Antibody variants against a four-helix bundle protein

The surface this antibody covers belongs to a four-helix bundle protein from Bacteroidota. It is mostly helical, with a short stretch of loop, and mixes charged and polar side chains with nonpolar ones.

Target sequence: MRNYRNYDVWEKAHKLVLFVYREILICFPAAEQRDLMSQMKRAAYSVPLNFVEGCGRNTDKDFAHFLDNSFGSLQELEYTGLLAHDLEYIGNEKYQRLGLIIDEVKAKLINLIKAIRKQ

Starting antibody Fv: VH: QVQLVQSGAEVKKPGASVKVSCKGSGYTFTSYYLHWVRQAPGQRLEWIGEINPRTGMPKYNQKFKGRVTLTVDISASTAYMELSSLRSEDTAVYYCARLLRNSTGIAFDIWGQGTLVTVSS VL: DVVMTQSPLSLPVTPGEPASISCRSSQSLDSEFGVILLNWYLQKPGQSPQLLIYGVSNRASGVPDRFSGSGSGTDFTLKISRVEAEDVGVYYCMQMQHQPPTFGQGTKVEIK

Modelled complex:
């Protein structure tokens, strides 16, 4: 089993969640609280949660599976960010910053998945 | 090759309008924001605004709000900047620029060649 | 607006020697959530600006490794380890951390 606090990707994913909650979600209209906003929240916190669950697994195969799930949640977060932007809930500055943070987490996660699977 | 090609130089009188075009080629036009920047003689570069090429939604520097209009024609892969009520201080080279984002930064990676707009009586 | 202040404004250089350009912002460009959005552009005589450095320290594609960037907070530096004749032009720093994006006044680098 692995300690998730030892991973730079977890730290960056945690900061991504904080950015979404503090900077992005405050821009949504109340009407989206149960709809797009809810989906975006779930996508955001699922990134580090799937990583943390993977760290609790006994095998590298199971760990990598949960890393795939984290990556899927990043893709959902990216799409919901694009949609919120195209609906004009978030401006270009916040959208580009969200994308930058997502891309960093994606890059770190891809590299970790490759390292785990190269045996 | 990725390019932004702008329309040619313009000479205008005070009070007129000018419309500058910026045609993108060699890339998926709707995937990148386009920005407009100008440079008056001997002055620093000044940001005018940006446009989402997919939706046509612009954002303007407050200094130009009310006088500038940014538009796109997706089918022609072309963006336009129109500046109205021209003054002599609007004499500048006007650039379009593509916004690139990656995991390590956000920057204007490709610039048009510039369009000189001269406003004189 | 965030004011970007470059120093020096004119930098005559001898080919083969190092050069350094300072850029200071009126507000911190630090970010808890990501990279610092501070870029450097070169405008060669008669040309449009070209990207040199983005995100403080990352070289754009095709930019020689004699160019390097550093800094944080309000203080940033572009260094050229060995100036070449092709490096002449006006260098601009630009911040995209705060709206609106703003540029420095430029540093003219020329051969003395």
């Amino acid at each position: 089993m692995r300690n998730y606090r030892n991973y730079d990707v977890w730290e960056k994913a945690h900061k991504l969640v904080l950015f979404v909650y503090r900077e992005i979600l405050i821009c949504f209209p109340a009407a989206e609280q149960r709809d797009l906003m809810s989906q975006m929240k779930r996508a955001a916190y699922s990134v580090p949660l799937n990583f943390v669950e993977g760290c609790g697994r006994n095998t590298d195969k199971d760990f990598a599976h949960f890393l795939d799930n984290s990556f899927g949640s990043l893709q959902e977060l990216e799409y919901t960010g694009l949609l919120a932007h195209d609906l004009e809930y978030i401006g270009n500055e916040k959208y580009q910053r969200l994308g930058l943070i997502i891309d960093e987490v994606k890059a770190k996660l891809i590299n970790l998945i490759k390292a785990i699977r190269k045996q | 090759q990725v390019q932004l090609v702008q329309s040619g130089a313009e000479v205008k009188k005070p009070g007129a309008s000018v419309k500058v075009s910026c045609k993108g080629s060699g890339y998926t036009f709707t995937s990148y924001y386009l920005h407009w920047v100008r440079q008056a003689p001997g002055q620093r570069l000044e940001w005018i605004g940006e446009i989402n090429p997919r939706t046509g939604m612009p954002k303007y520097n407050q200094k130009f709000k009310g006088r500038v209009t940014l538009t796109v024609d997706i089918s022609a892969s072309t963006a336009y900047m129109e500046l109205s009520s021209l003054r002599s201080e609007d004499t500048a080279v006007y650039y379009c620029a593509r916004l690139l984002r990656n995991s390590t930064g956000i920057a204007f990676d490709i610039w048009g060649q510039g369009t000189l707009v001269t406003v004189s009586s | 607006d965030v004011v970007m202040t470059q120093s020096p404004l004119s930098l005559p250089v001898t080919p083969g020697e190092p050069a350094s350009i300072s850029c200071r912002s009126s507000q911190s460009l630090d970010s808890e959530f990501g990279v610092i959005l501070l870029n450097w552009y070169l405008q060669k005589p008669g040309q449009s600006p070209q990207l040199l450095i983005y995100g403080v320290s990352n070289r754009a594609s095709g930019v020689p490794d004699r160019f390097s960037g550093s800094g944080s907070g309000t203080d940033f530096t572009l260094k050229i380890s060995r100036v070449e004749a092709e490096d002449v032009g006006v260098y601009y720093c630009m911040q995209m951390q705060h709206q609106p994006p703003t540029f420095g006044q430029g540093t003219k680098v020329e051969i003395k």

All structures and binding outcomes here are computed, and none is measured in the lab. Antibody residues carry H: for the heavy chain or L: for the light chain, and residues without a prefix belong to the target. Numbering runs sequentially along each chain. Each candidate is built from, and compared with, the best design so far.

Does L:L37F leave predicted binding unchanged?

Prediction: No, binding goes down. The change replaces a leucine in the binding loop CDR-L1 with a larger aromatic ring. Neither this candidate nor the start can be placed reliably on the target, so contacts cannot explain the drop. The start remains the best design so far.

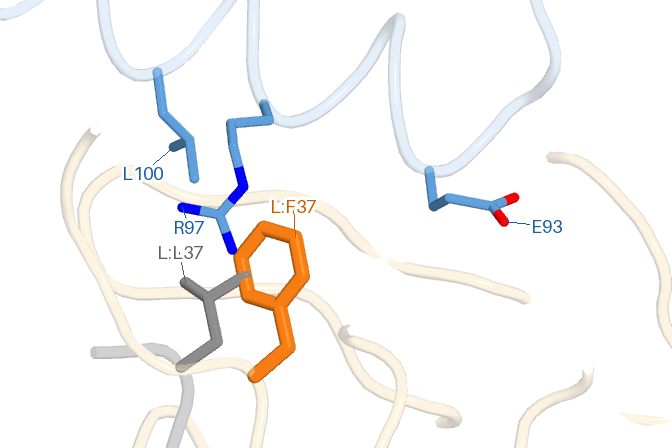
L:L37F near target Glu93, Arg97 and Leu100, with the old side chain gray, the new one orange and target residues blue. These views use one predicted model apiece and draw its polar contacts as dashes; the description keeps to bonds found in a majority of the models.

Is H:Y33R + H:G105A worth making?

Prediction: Probably not, as binding is expected to fall. CDR-H1 trades a ring for a positive charge, and a CDR-H3 glycine gains a methyl group. The antibody's placement stays uncertain, and neither change can be blamed separately. Both are dropped.

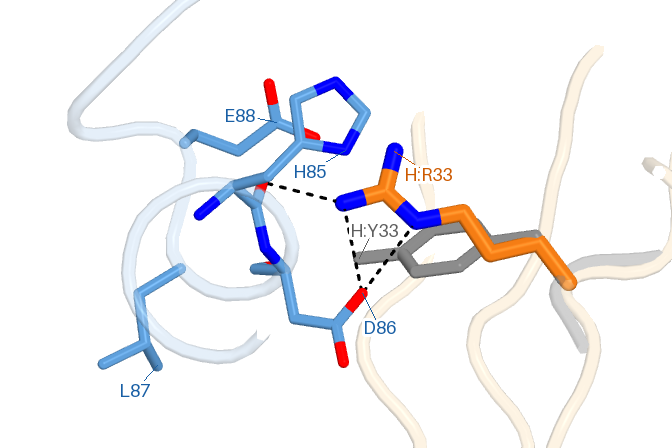
H:Y33R near target His85, Asp86, Leu87 and Glu88, with the old binder laid onto the new pose.

Is the H:G105W candidate predicted to bind more strongly?

Prediction: No, it appears to bind more weakly, and glycine stays. Both alanine and tryptophan restrict a backbone more than glycine does, so CDR-H3 may need flexibility or space here. Without a dependable pose, that is only a guess.

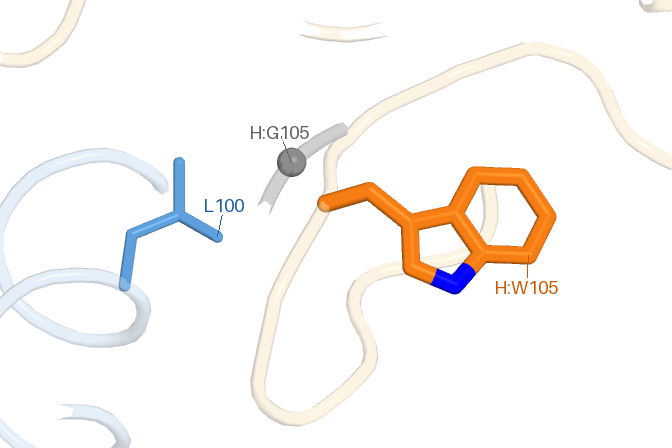
H:G105W beside target Leu100.

How does H:R54E + L:Q99W affect modelled recognition of the target?

Prediction: Recognition suffers, and the pair is set aside. It reverses a charge in CDR-H2 and puts a bulky ring in place of an amide in CDR-L3. The complex is too uncertain to show which matters.

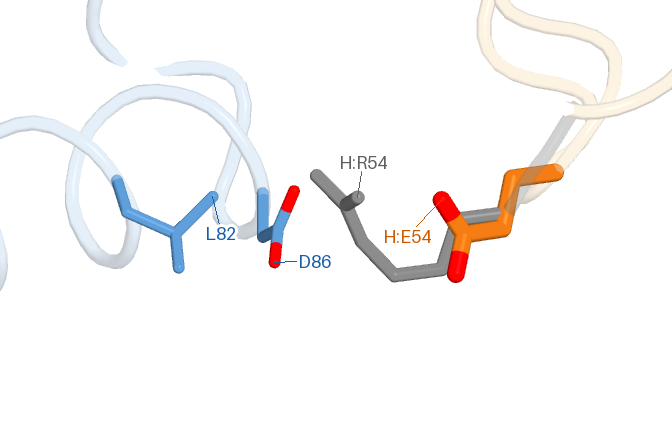
H:R54E near target Leu82 and Asp86.

Does H:S31N + L:Q99E help or harm computed binding?

Prediction: It harms. These are modest substitutions, a hydroxyl to an amide in CDR-H1 and an amide to an acid in CDR-L3. No trustworthy contacts are available to account for the loss, and neither change is kept.

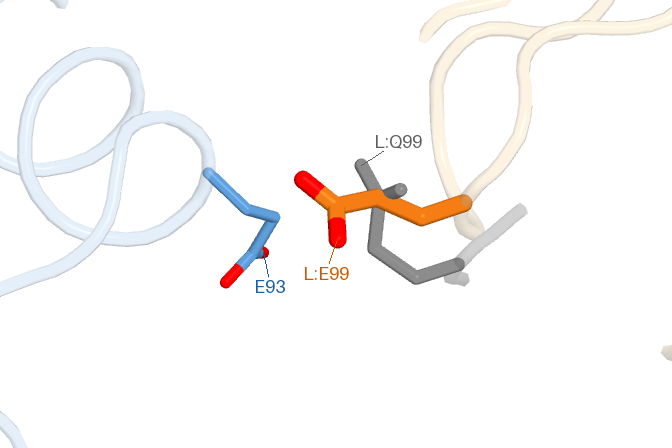
L:Q99E beside target Glu93.

Is binding expected to stay the same with H:Y33N + L:V35K?

Prediction: No, it goes down. CDR-H1 loses an aromatic ring while a small nonpolar residue in CDR-L1 becomes long and positive. The antibody still has no settled position, leaving the cause open. The start remains the best design so far.

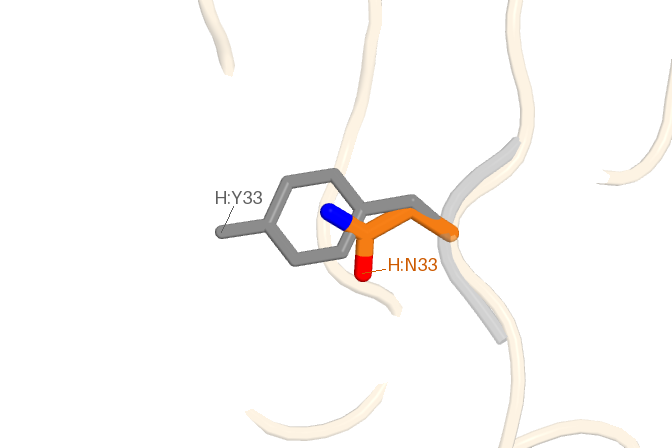
H:Y33N, with the old binder laid onto the new pose and no target residue close enough to draw.

Would L:F33Y be worthwhile?

Prediction: Probably, yes, since a gain in binding is expected. The antibody now takes a well-defined position, with L:Tyr33 of CDR-L1 resting against Leu18 and Phe19 on a target helix. Tyrosine keeps a ring suited to those nonpolar neighbours and adds only a hydroxyl, which may suit the polar rim of the patch, where Arg22 and Glu23 lie. This candidate becomes the best design so far.

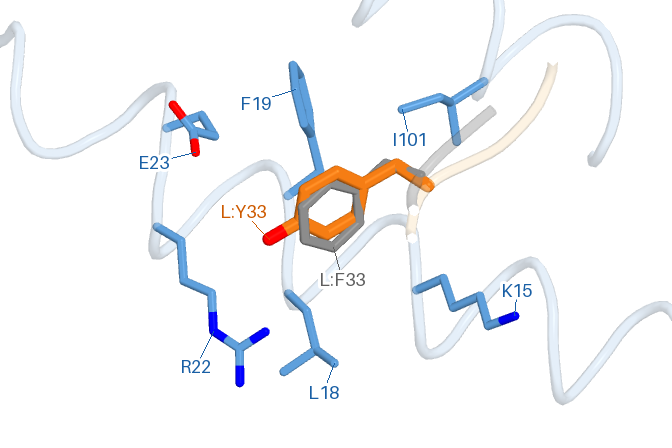
L:F33Y among target Lys15, Leu18, Phe19, Arg22, Glu23 and Ile101.

Is H:R54K + L:Y33F predicted to strengthen binding?

Prediction: No, binding appears far weaker. Beforehand, H:Arg54 forms a salt bridge with Asp86 and L:Tyr33 lies against Leu18 and Phe19. Afterwards, the pose is uncertain again. Returning to the starting phenylalanine probably explains at least part of this. Lysine keeps the positive charge but lacks arginine's forked hydrogen-bonding group, and its share of the loss is unknown. Arginine and tyrosine both stay.

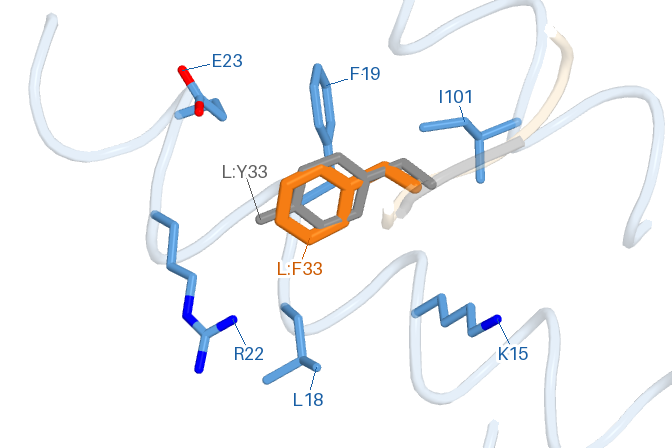
L:Y33F among target Lys15, Leu18, Phe19, Arg22, Glu23 and Ile101.

What does H:Y33D do to predicted recognition?

Prediction: Recognition suffers badly. H:Tyr33 in CDR-H1 hydrogen-bonds to His85 and presses against both His85 and Asn92. With the short, negative aspartate, the antibody can no longer be placed with confidence. This particular design may depend on the ring's contacts, and the change is not carried forward.

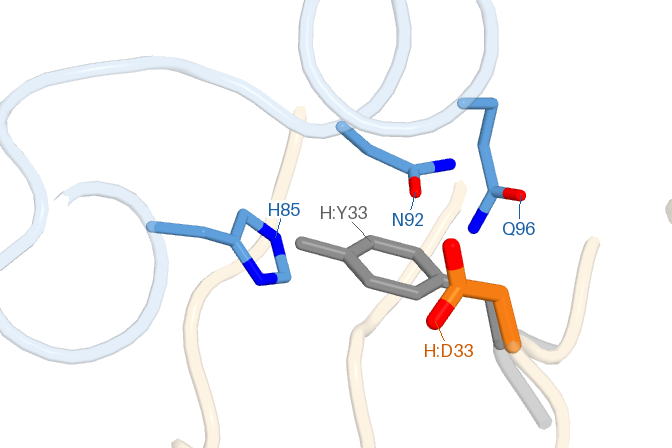
H:Y33D near target His85, Asn92 and Gln96, with the candidate laid onto the earlier design's pose.

Put plainly, is L:V35Y expected to help or harm binding?

Prediction: It helps. L:Val35 in CDR-L1 only grazes Leu100, whereas tyrosine lies against Arg97, Leu100 and Ile101. The larger ring probably covers nonpolar helix surface that valine cannot reach. Nearby, L:Tyr33 gains contact with Glu23 and Ile101, and H:Lys59 forms a salt bridge with Glu93. The best design so far now carries L:F33Y + L:V35Y.

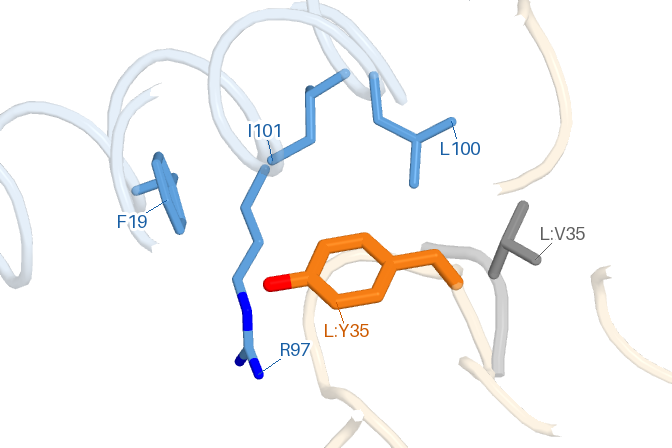
L:V35Y near target Phe19, Arg97, Leu100 and Ile101.

Does H:L99T + H:R101S leave modelled binding where it is?

Prediction: No, binding drops sharply. In CDR-H3, H:Arg101 lies along Gln96, Gly99 and Leu100, hydrogen-bonds to Gln96 and the Gly99 backbone, and forms a salt bridge with Asp103. Serine holds no lasting contact there. H:Leu99 also sits against Gln96, which threonine hardly reaches. Shortening both side chains seems to strip away much of the loop's hold on this helix, though their effects cannot be separated. Neither change is kept.

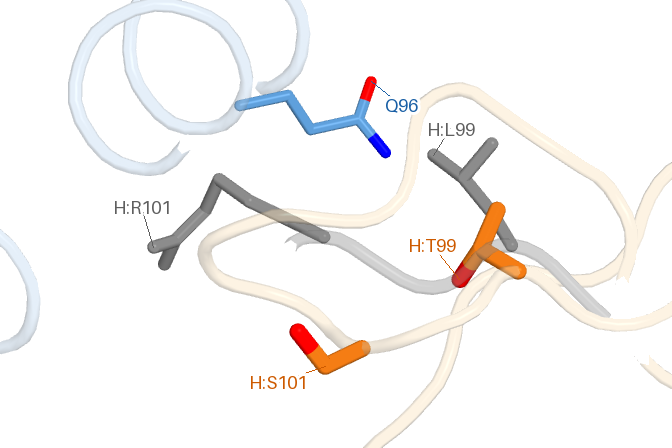
H:L99T + H:R101S near target Gln96, with the old binder laid onto the new pose.

Is there a case for H:I106L + L:Q97Y?

Prediction: Not for binding, where little change is expected. In CDR-H3, leucine keeps isoleucine's contact with Gln96 and adds Leu100. In CDR-L3, tyrosine preserves the backbone hydrogen bond to Arg97 and also leans against that residue, but neighbouring L:Met96 loses its own backbone bond to Arg97. The gains and loss may offset each other, or all may be minor. The pair is not adopted.

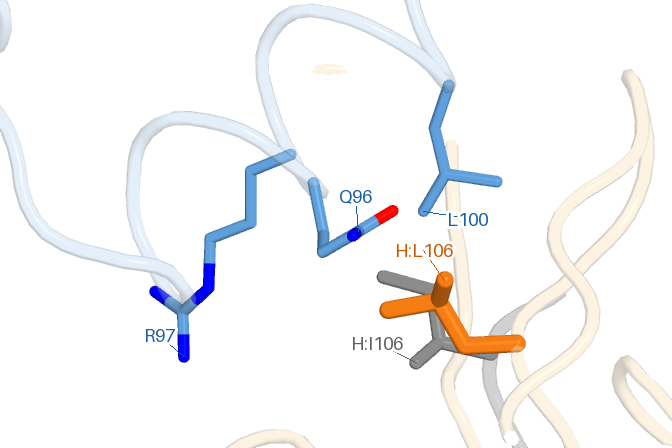
H:I106L, one change of the pair, near target Gln96, Arg97 and Leu100.

Is H:I106L alone predicted to give stronger binding?

Prediction: No, binding appears comparable. Leucine again touches Leu100 as well as Gln96, so an added contact need not bring a benefit. These equally sized nonpolar side chains seem interchangeable here, which also suggests that L:Q97Y has little net effect in the previous candidate. Isoleucine stays.

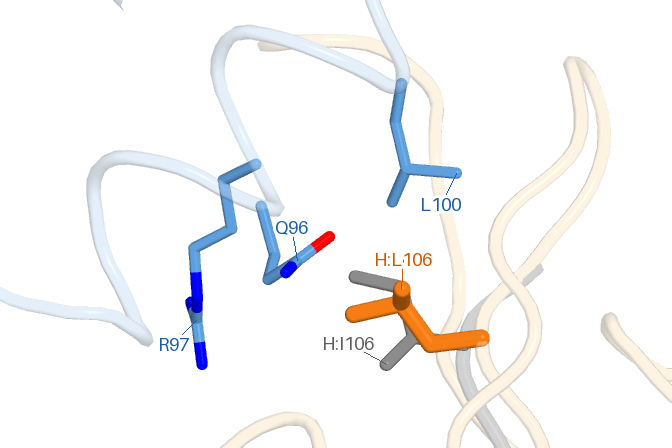
H:I106L alone near target Gln96, Arg97 and Leu100.

How is H:R101F expected to affect recognition?

Prediction: Recognition suffers. Phenylalanine still touches Gln96 but gives up arginine's hydrogen bonds, its contacts with Gly99 and Leu100, and the salt bridge to Asp103. Elsewhere, H:Tyr33 gains a hydrogen bond to Asn92, while H:Leu99 loses its packing against Gln96 and L:Tyr33 its packing against Glu23. Bulk alone seems a poor substitute for arginine's reach and charge, and arginine is retained.

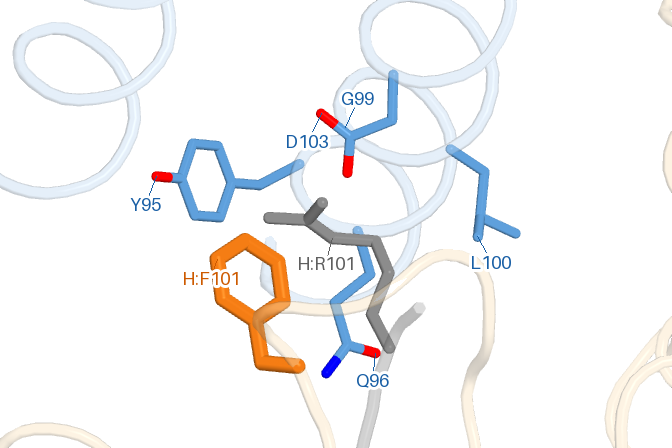
H:R101F among target Tyr95, Gln96, Gly99, Leu100 and Asp103.

Does H:Y33D + H:N52S help or harm predicted binding?

Prediction: It helps greatly, and both changes are kept. H:Asp33 exchanges tyrosine's contacts with His85 and Asn92 for a hydrogen bond to Gln96. In CDR-H2, H:Asn52 only brushes His85, and serine lightly touches His85 and Asn92. Around them, H:Thr55 settles against Asp86 and H:Met57 gains a backbone hydrogen bond to Asn92, while H:Glu50 loses its contacts with Asn92 and L:Tyr33 its contact with Ile101.

Two smaller side chains may let CDR-H2 seat itself differently. Yet H:Y33D alone fares far worse in the earlier candidate, which lacks both H:N52S and L:V35Y. Aspartate's value therefore seems to depend on its surroundings, and no single change can take the credit.

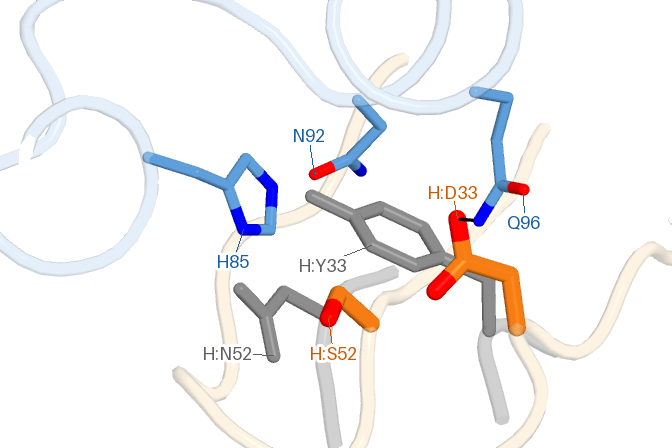
H:Y33D + H:N52S near target His85, Asn92 and Gln96.

The best design overall carries H:Y33D + H:N52S + L:F33Y + L:V35Y. It has a confidently modelled interface and is predicted to bind far better than the start.

Its sequence: VH: QVQLVQSGAEVKKPGASVKVSCKGSGYTFTSYDLHWVRQAPGQRLEWIGEISPRTGMPKYNQKFKGRVTLTVDISASTAYMELSSLRSEDTAVYYCARLLRNSTGIAFDIWGQGTLVTVSS VL: DVVMTQSPLSLPVTPGEPASISCRSSQSLDSEYGYILLNWYLQKPGQSPQLLIYGVSNRASGVPDRFSGSGSGTDFTLKISRVEAEDVGVYYCMQMQHQPPTFGQGTKVEIK

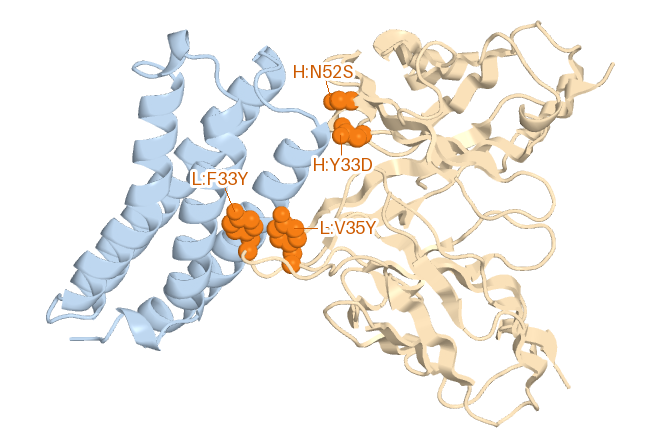
The whole final complex, with the target pale blue, the binder pale orange and side chains that differ from the start as orange spheres.

What does this target want from a binder?

In the light chain, the predictions favor two tyrosines. L:Tyr33 covers Leu18 and Phe19 and, in the final design, hydrogen-bonds to Glu23, while L:Tyr35 covers Arg97, Leu100 and Ile101. Around them, L:Glu32 pairs with Arg22, L:Gln99 touches Glu93, and the backbones of L:Met96 and L:Gln97 bond to Arg97.

In the heavy chain, they favor arginines facing the target's aspartates, H:Arg101 at Asp103 and, less directly tested, H:Arg54 at Asp86. Nonpolar side chains at H:99 and H:106 sit against Gln96, with isoleucine or leucine serving about equally at H:106. The small polar pair H:Asp33 and H:Ser52 is favored with both light-chain tyrosines present.

The predictions argue against phenylalanine at L:33 or H:101, against shortening H:Leu99 and H:Arg101 together, and against introducing H:Asp33 without its accompanying changes. Extra bulk at L:37 or H:105 is also disfavored, though only tested in the starting design, whose pose is uncertain.